Interviewer: The target is an NTPase from Clostridium, with this sequence: MGNIILLSGEPRIGKTTALKKIIHSIGKENCIGFYTEEIRGKFDRSGFQCVSLDGTRKKIADVNLDTNVRMGRYGIDIEGFENFAIPILNNSYTSNKITIIDEIGPIQFLSTKFKQEISNILTSSTCVIGTIFYNNHPDIDKIKRIPGVKIYYMAIENRTTILETVLQEIQQVVHSSSLSKEASI

The starting design is a 71-residue minibinder: SIEEHVRAFRKLNKKERKRILNELMDEVLMKSGGMSDDSPSPFQSLSLEEARELLRQLQEINREMDRRGLN

Structure prediction before any mutation:
Amino acid sequence: MGNIILLSGEPRIGKTTALKKIIHSIGKENCIGFYTEEIRGKFDRSGFQCVSLDGTRKKIADVNLDTNVRMGRYGIDIEGFENFAIPILNNSYTSNKITIIDEIGPIQFLSTKFKQEISNILTSSTCVIGTIFYNNHPDIDKIKRIPGVKIYYMAIENRTTILETVLQEIQQVVHSSSLSKEASI
Amino acid sequence: SIEEHVRAFRKLNKKERKRILNELMDEVLMKSGGMSDDSPSPFQSLSLEEARELLRQLQEINREMDRRGLN
């Protein structure tokens, strides 16, 4: 079982920002996976996209998508998300890299394939750093209970301390997992 | 508070009301759907239940104002 570190917290608490700082500290070349960004229109948000660590982008939610699956103002492209995320996660098993997953959340869990793959990867030997939904959700709550999953709950008052703690844990993981690689640092 | 948001909303023209409704709908989505976004919002301090209730009230007010032709 690999080391699994998940950041949780209410929206806008800075989970993705903290995750990006962690990626920067590890070095992007030592990471595989994806994170999520908003897409801004002229006056407001027009959608959301996933961004892989290699820079590939996939729009997964858009105000102009006319899909059967909608959340709020956005049509959700579940199949597009699967075609983007599943290959990345499959490649992570053999990458010898830290797997980045932003976010294990209700929208992403509309995909049965993604739900299964998260369960598979978090019970494997893969090292994962990611984000997870703050509130109760029947399927996501099961993920939170997987042995070895460590969740940091971010709030305004503790988010700097959590970032520092996670960075220290990551250095220990990198050090313990590959002595020859850590010696070159 | 919810009451303060309602009072401010009633003073807005039609275009401004649509923008506020879109922001509030996004806040509800983020709180319930878990999409990552670190941008500030005037509604970020509301709980999910508060945001849903405010959205319900503002949608009702907006429909009434639109029906009456108020801008």

Where do they meet?

Designer: The binder's second helix lies against target Arg12, Arg45, Met71, Arg73 and Tyr74. The following loop reaches the target's Gly14 to Thr17 stretch and its hydrophobic Phe48, Ile60 and Ile107. All structures and binding effects here are computed predictions, not laboratory measurements.

Interviewer: The first step changes binder glycine 34 to methionine and serine 41 to lysine. Gly34 grazes target Glu103, Pro106 and Phe133, and Ser41 rests on target Arg12. Does the fit improve?

Designer: No, predicted binding worsens greatly, and no reliable pose emerges. Crowding at 34 or repulsion from Arg12 could be responsible.

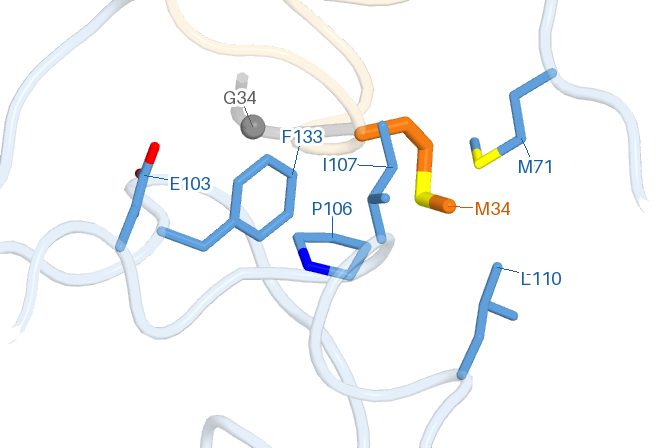
Glycine 34 to methionine, overlaid on the parent's pose near target Glu103, Pro106 and Phe133, with the old side chain gray, the new orange and the target blue. The close-ups each come from a single predicted structure, whose polar contacts are dashed; the description keeps to bonds found in a majority of the models.

Interviewer: Binder Met30 touches target Pro11 and Arg12. Where does methionine 30 to glutamate land against the parent, the best design so far?

Designer: About on par in the predictions, so the parent stays. Glu30 forms salt bridges with target Arg12 and Arg45, but binder Asp37 loses its backbone hydrogen bond to Arg12, perhaps cancelling the gain.

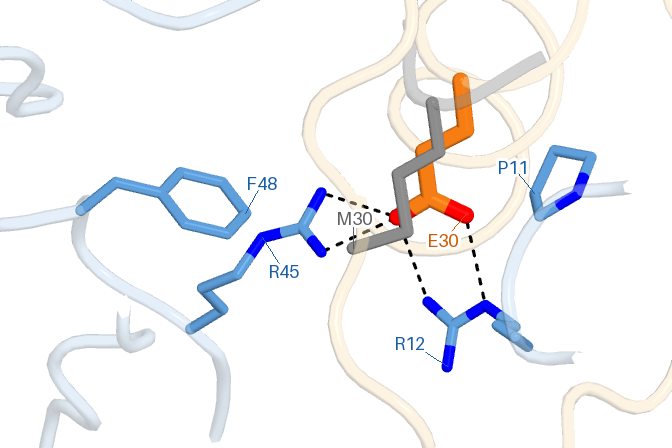
Methionine 30 to glutamate, near target Pro11, Arg12 and Arg45.

Interviewer: Binder Ser36 hydrogen-bonds to target Thr16, Asp102 and Glu103, and Ser41 touches Arg12. What do serine 36 to proline and serine 41 to aspartate do to affinity?

Designer: Predicted affinity falls sharply, with no dependable pose. Proline removes a hydroxyl and constrains the loop, but the aspartate may also be responsible.

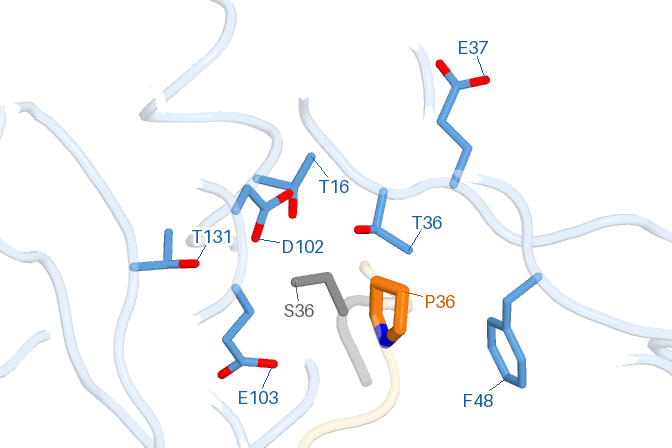
Serine 36 to proline, near target Thr16, Asp102 and Glu103.

Interviewer: Now methionine 25 to glutamine and lysine 31 to arginine. Met25 lies against target Arg73, and Lys31 makes a backbone hydrogen bond with target Asn135. Is this variant worse?

Designer: No, it is predicted to be better and becomes the parent. Gln25 still touches Arg73. Arg31 gains a salt bridge with target Glu10, contact with Pro11 and a backbone hydrogen bond with Tyr134. Those plausibly help, though the mutations come together.

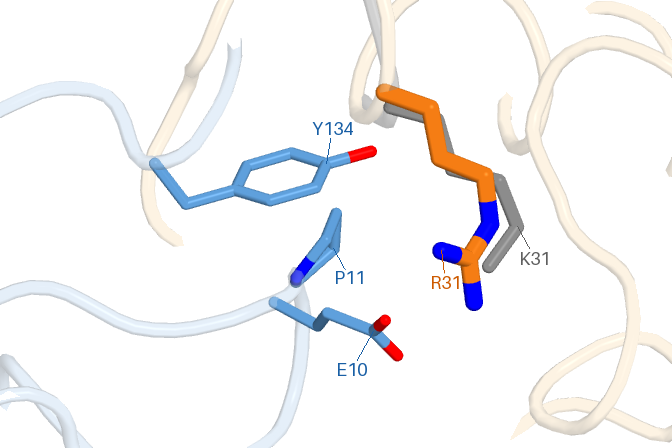
Lysine 31 to arginine, near target Glu10, Pro11 and Tyr134.

Interviewer: On this parent, does methionine 30 to glutamate improve the contact with target Pro11 and Arg12?

Designer: No, modelled binding worsens. The same salt bridges form, but hydrogen bonds disappear between binder Arg31 and target Tyr134, Ser36 and Thr16, and Asp37 and Arg12. The new charge seems to unsettle its neighbours.

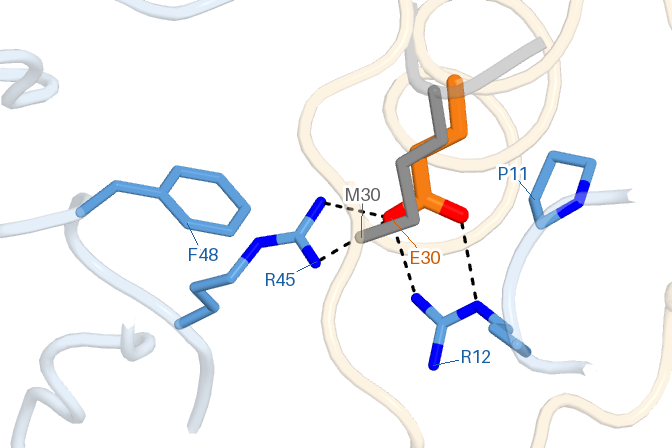
Methionine 30 to glutamate, near target Arg12, Arg45 and Phe48.

Interviewer: Where does arginine 31 to leucine land, given that arginine engages target Glu10, Pro11 and Tyr134?

Designer: Below the parent, by prediction. Leu31 makes only a backbone hydrogen bond with target Asn135. Being uncharged, it cannot pair with Glu10, a likely cost.

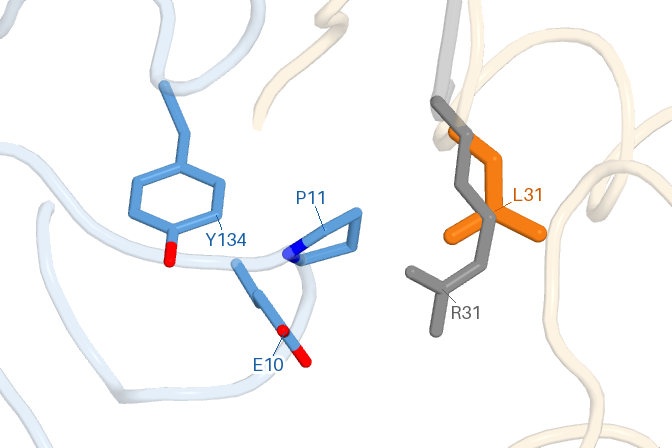
Arginine 31 to leucine, near target Glu10, Pro11 and Tyr134.

Interviewer: Binder Asp37 forms salt bridges with target Arg12 and Arg45 and a backbone bond with Arg12, and sits near target Glu38. How does aspartate 37 to serine affect affinity?

Designer: Predicted affinity increases, and this becomes the parent. Ser37 keeps the backbone bond and hydrogen-bonds to Glu38, while binder Glu23 picks up a salt bridge with Arg45. Relieving repulsion between the acids probably outweighs the lost charge pairs.

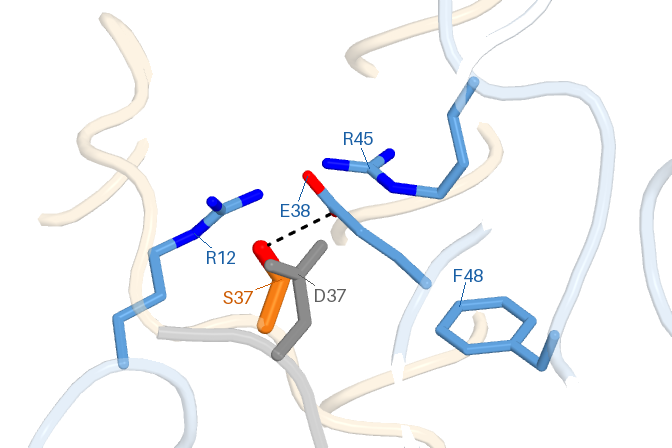
Aspartate 37 to serine, near target Arg12, Glu38 and Arg45.

Interviewer: Binder Leu29 nestles against target Met71 and Tyr74. Is leucine 29 to phenylalanine worse?

Designer: No, it is predicted to bind better and is carried forward. The ring keeps those contacts and also reaches target Phe48, Ile76 and Ile107, apparently filling the hydrophobic patch more fully.

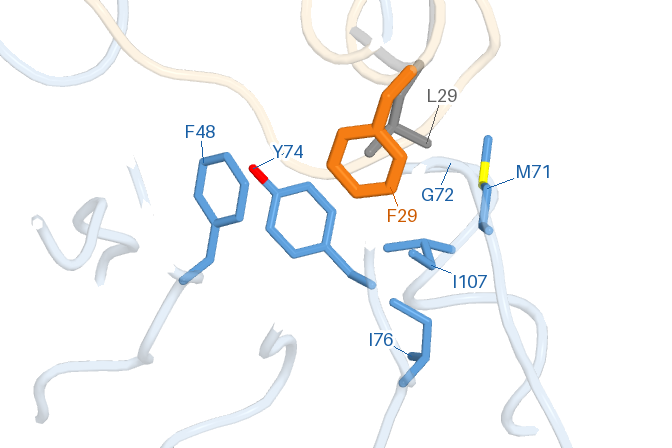
Leucine 29 to phenylalanine, among target Phe48, Met71, Tyr74, Ile76 and Ile107.

Interviewer: Binder Asp38 hydrogen-bonds to the backbone of target Gly14, Thr16 and Thr17, and to Thr17's side chain. Does aspartate 38 to glutamate improve the fit?

Designer: No, computed binding worsens. Glutamate keeps the Thr17 side-chain bond but loses those to that stretch of backbone. With the charge unchanged, the extra length is the likely problem.

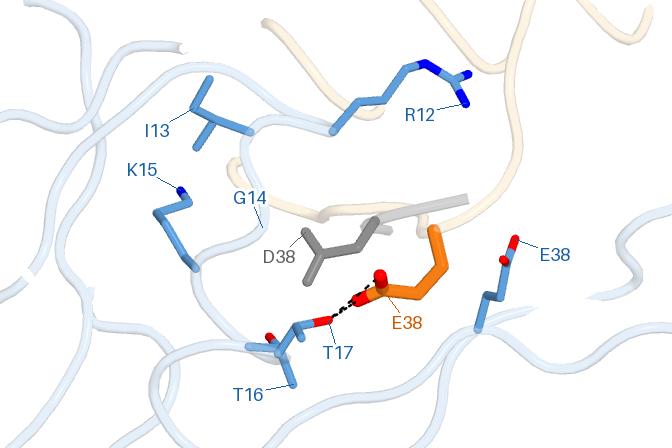
Aspartate 38 to glutamate, near target Gly14, Thr16 and Thr17.

Interviewer: Where does phenylalanine 29 to glutamine land, replacing the ring on that hydrophobic patch?

Designer: Roughly level in the predictions, and Phe29 stays. Gln29 touches only target Met71 and Gly72, and binder Gly33 loses its backbone bond to Ile107. The contacts don't explain the tie, which cautions against crediting hydrophobic packing alone for phenylalanine's gain.

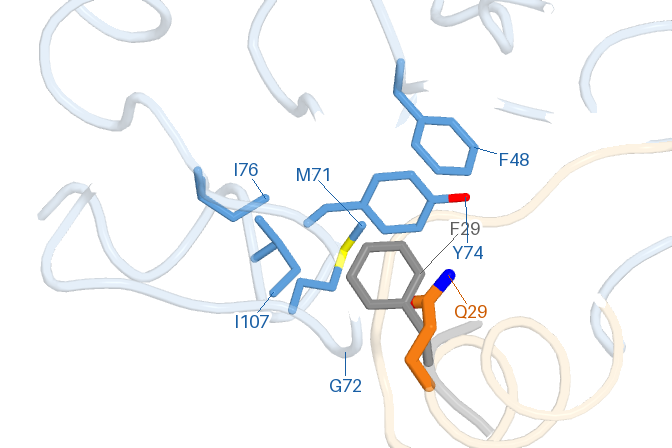
Phenylalanine 29 to glutamine, near target Met71, Gly72 and Tyr74.

Interviewer: What does arginine 31 to alanine do to affinity, at the contact with target Glu10, Pro11 and Tyr134?

Designer: Predicted affinity decreases. Alanine hardly reaches the target and, like leucine, loses the Glu10 salt bridge, suggesting that a long, positive side chain matters here.

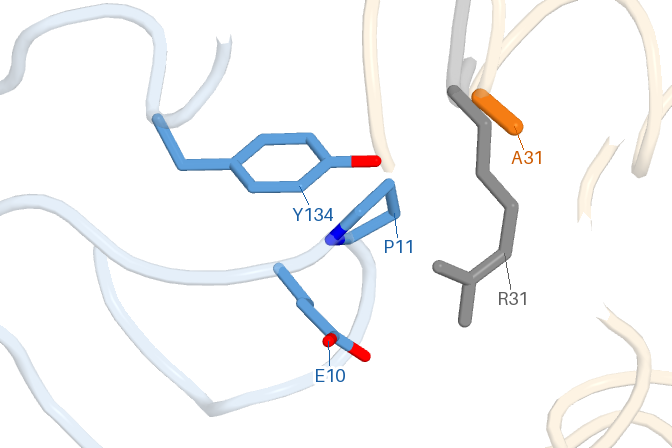
Arginine 31 to alanine, near target Glu10, Pro11 and Tyr134.

Interviewer: Is aspartate 38 to phenylalanine worse, where aspartate bonds to target Gly14, Thr16 and Thr17?

Designer: Yes, it is predicted to be far worse. The ring merely leans on Thr17. It cannot accept hydrogen bonds from backbone amides, so it probably leaves them unsatisfied.

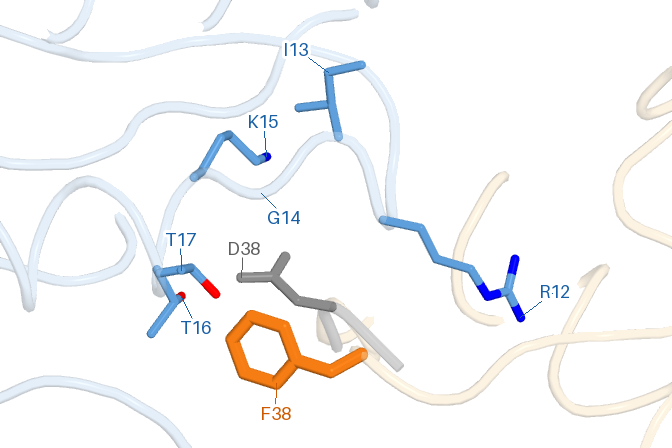
Aspartate 38 to phenylalanine, near target Gly14, Thr16 and Thr17.

Interviewer: Binder Glu23 pairs with target Arg12 and Arg45, and Gln25 touches Arg73. Do glutamate 23 to aspartate and glutamine 25 to glutamate improve complementarity?

Designer: No, predicted binding worsens. Asp23 loses the salt bridges and sits near the like charge of target Asp44, while Glu25 still just touches Arg73. The shorter acid is my suspect, though neither mutation is isolated.

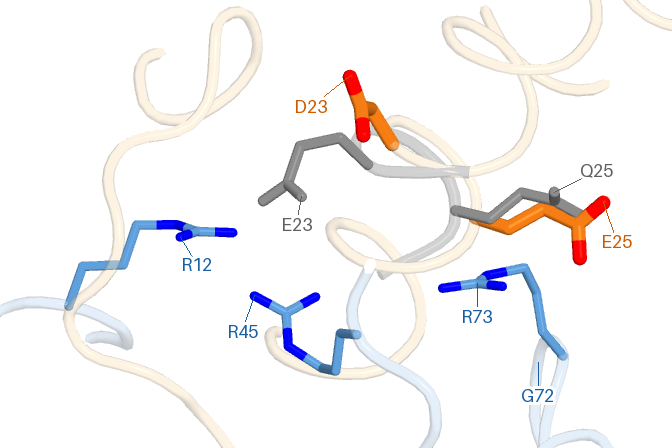
Glutamate 23 to aspartate and glutamine 25 to glutamate, near target Arg12, Arg45 and Arg73.

Interviewer: Next, arginine 19 to glycine and aspartate 38 to glutamine. Arg19 rests on target Phe43, and Asp38 holds the backbone around target Gly14. Where does this land?

Designer: Far below the parent in the predictions. Gly19 has no lasting contact, and Gln38 keeps only a hydrogen bond to Thr17. Glycine may also weaken the helix, so both could contribute.

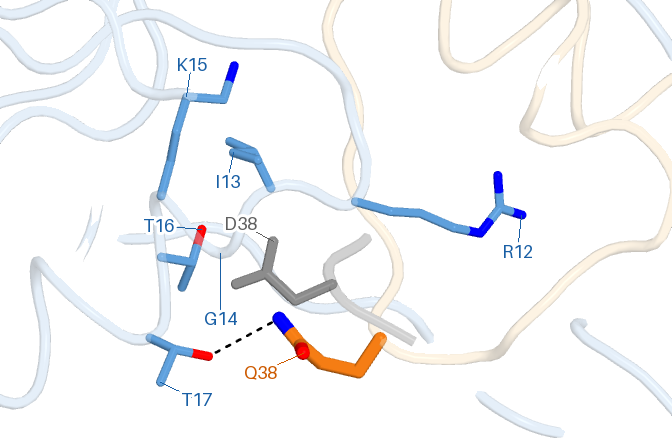
Aspartate 38 to glutamine, near target Gly14, Thr16 and Thr17.

Interviewer: Binder Met35 contacts target Thr36, Phe48 and Ile60. How does methionine 35 to valine affect affinity?

Designer: There is no discernible predicted effect, and Met35 stays. Valine loses Ile60 but keeps Thr36 and Phe48, so a smaller hydrophobic group seems sufficient.

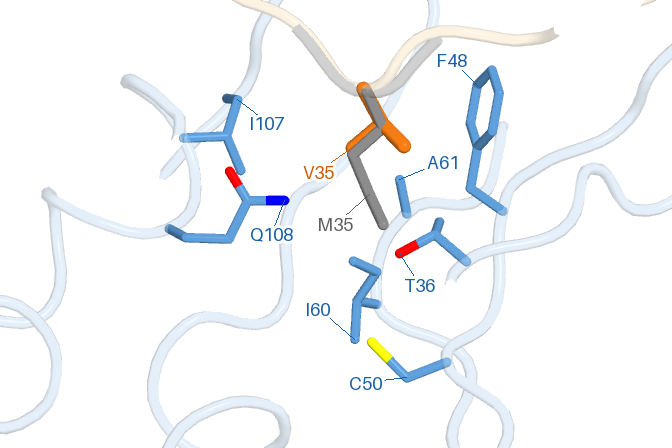
Methionine 35 to valine, near target Thr36, Phe48 and Ile60.

Interviewer: Binder Gly34 now brushes target Met71 and Ile107, and Ser36 touches Pro11. Is glycine 34 to tyrosine with serine 36 to histidine worse?

Designer: Yes, far worse by prediction. Tyr34 meets target Met71 and Pro106, and His36 hydrogen-bonds to Thr16, Asp102 and Glu103. However, binder Phe29 loses Phe48 and Ile76, and Met30 loses Arg12. The added bulk may displace the helix.

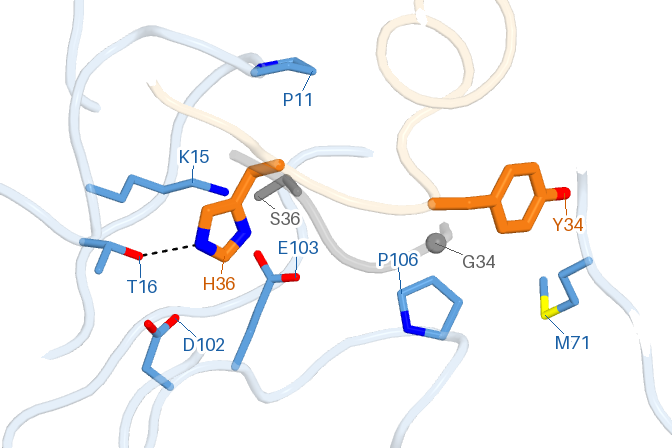
Glycine 34 to tyrosine and serine 36 to histidine, near target Thr16, Met71, Glu103 and Pro106.

Interviewer: Binder Lys11, in the first helix, has no stable target contact, while Asp38 bonds to the backbone around target Gly14. Do lysine 11 to glutamine and aspartate 38 to glutamate improve the fit?

Designer: No, modelled binding worsens. Gln11 makes no lasting contact either, and Glu38 again loses those backbone bonds. Since glutamate also fares worse alone, it is the likely cause.

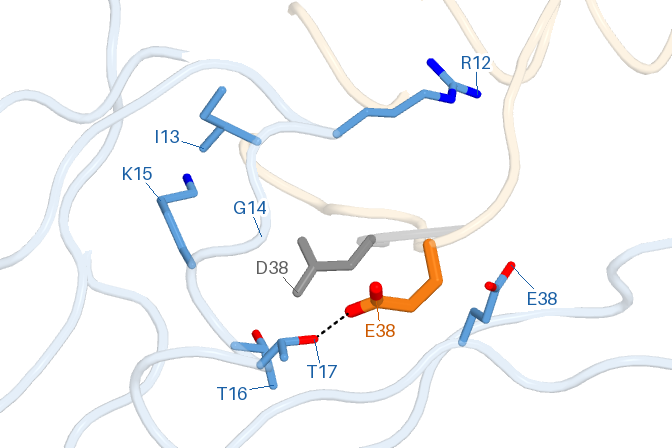
Aspartate 38 to glutamate, beside the target's Gly14 to Thr17 stretch.

Interviewer: Which design comes out best?

Designer: The one combining methionine 25 to glutamine, leucine 29 to phenylalanine, lysine 31 to arginine and aspartate 37 to serine. It is predicted to bind far better than the start, with a confidently modelled interface. Its sequence is: SIEEHVRAFRKLNKKERKRILNELQDEVFMRSGGMSSDSPSPFQSLSLEEARELLRQLQEINREMDRRGLN

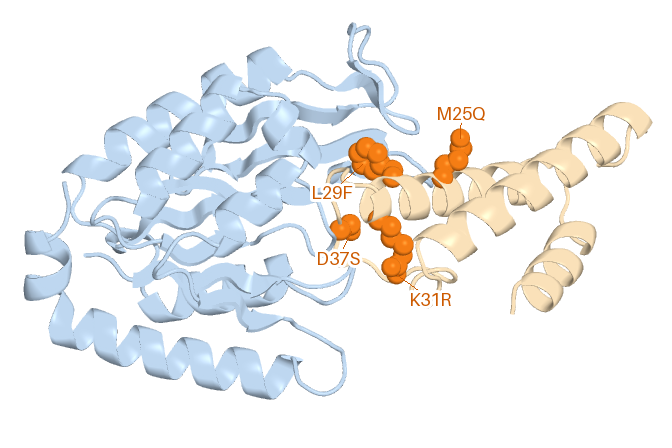
The final complex, with the target pale blue, the binder pale orange and the changed side chains as orange spheres.

Interviewer: What does this target want from a binder?

Designer: The predictions favor aspartate at binder position 38, against the target's Gly14 to Thr17 backbone, and arginine at 31, facing Glu10. They favor serine over aspartate at 37, beside target Glu38. Binder Glu23, Asp26 and Glu27 pair with target arginines, but another acid at 30 brings no gain over methionine.

Phenylalanine beats leucine at 29, although glutamine does about as well, and 35 accepts methionine or valine. The predictions argue against longer or aromatic residues at 38 and uncharged ones at 31. They also favor keeping Glu23, the small Gly34 and Ser36, and Ser41, though that evidence comes only from paired mutations.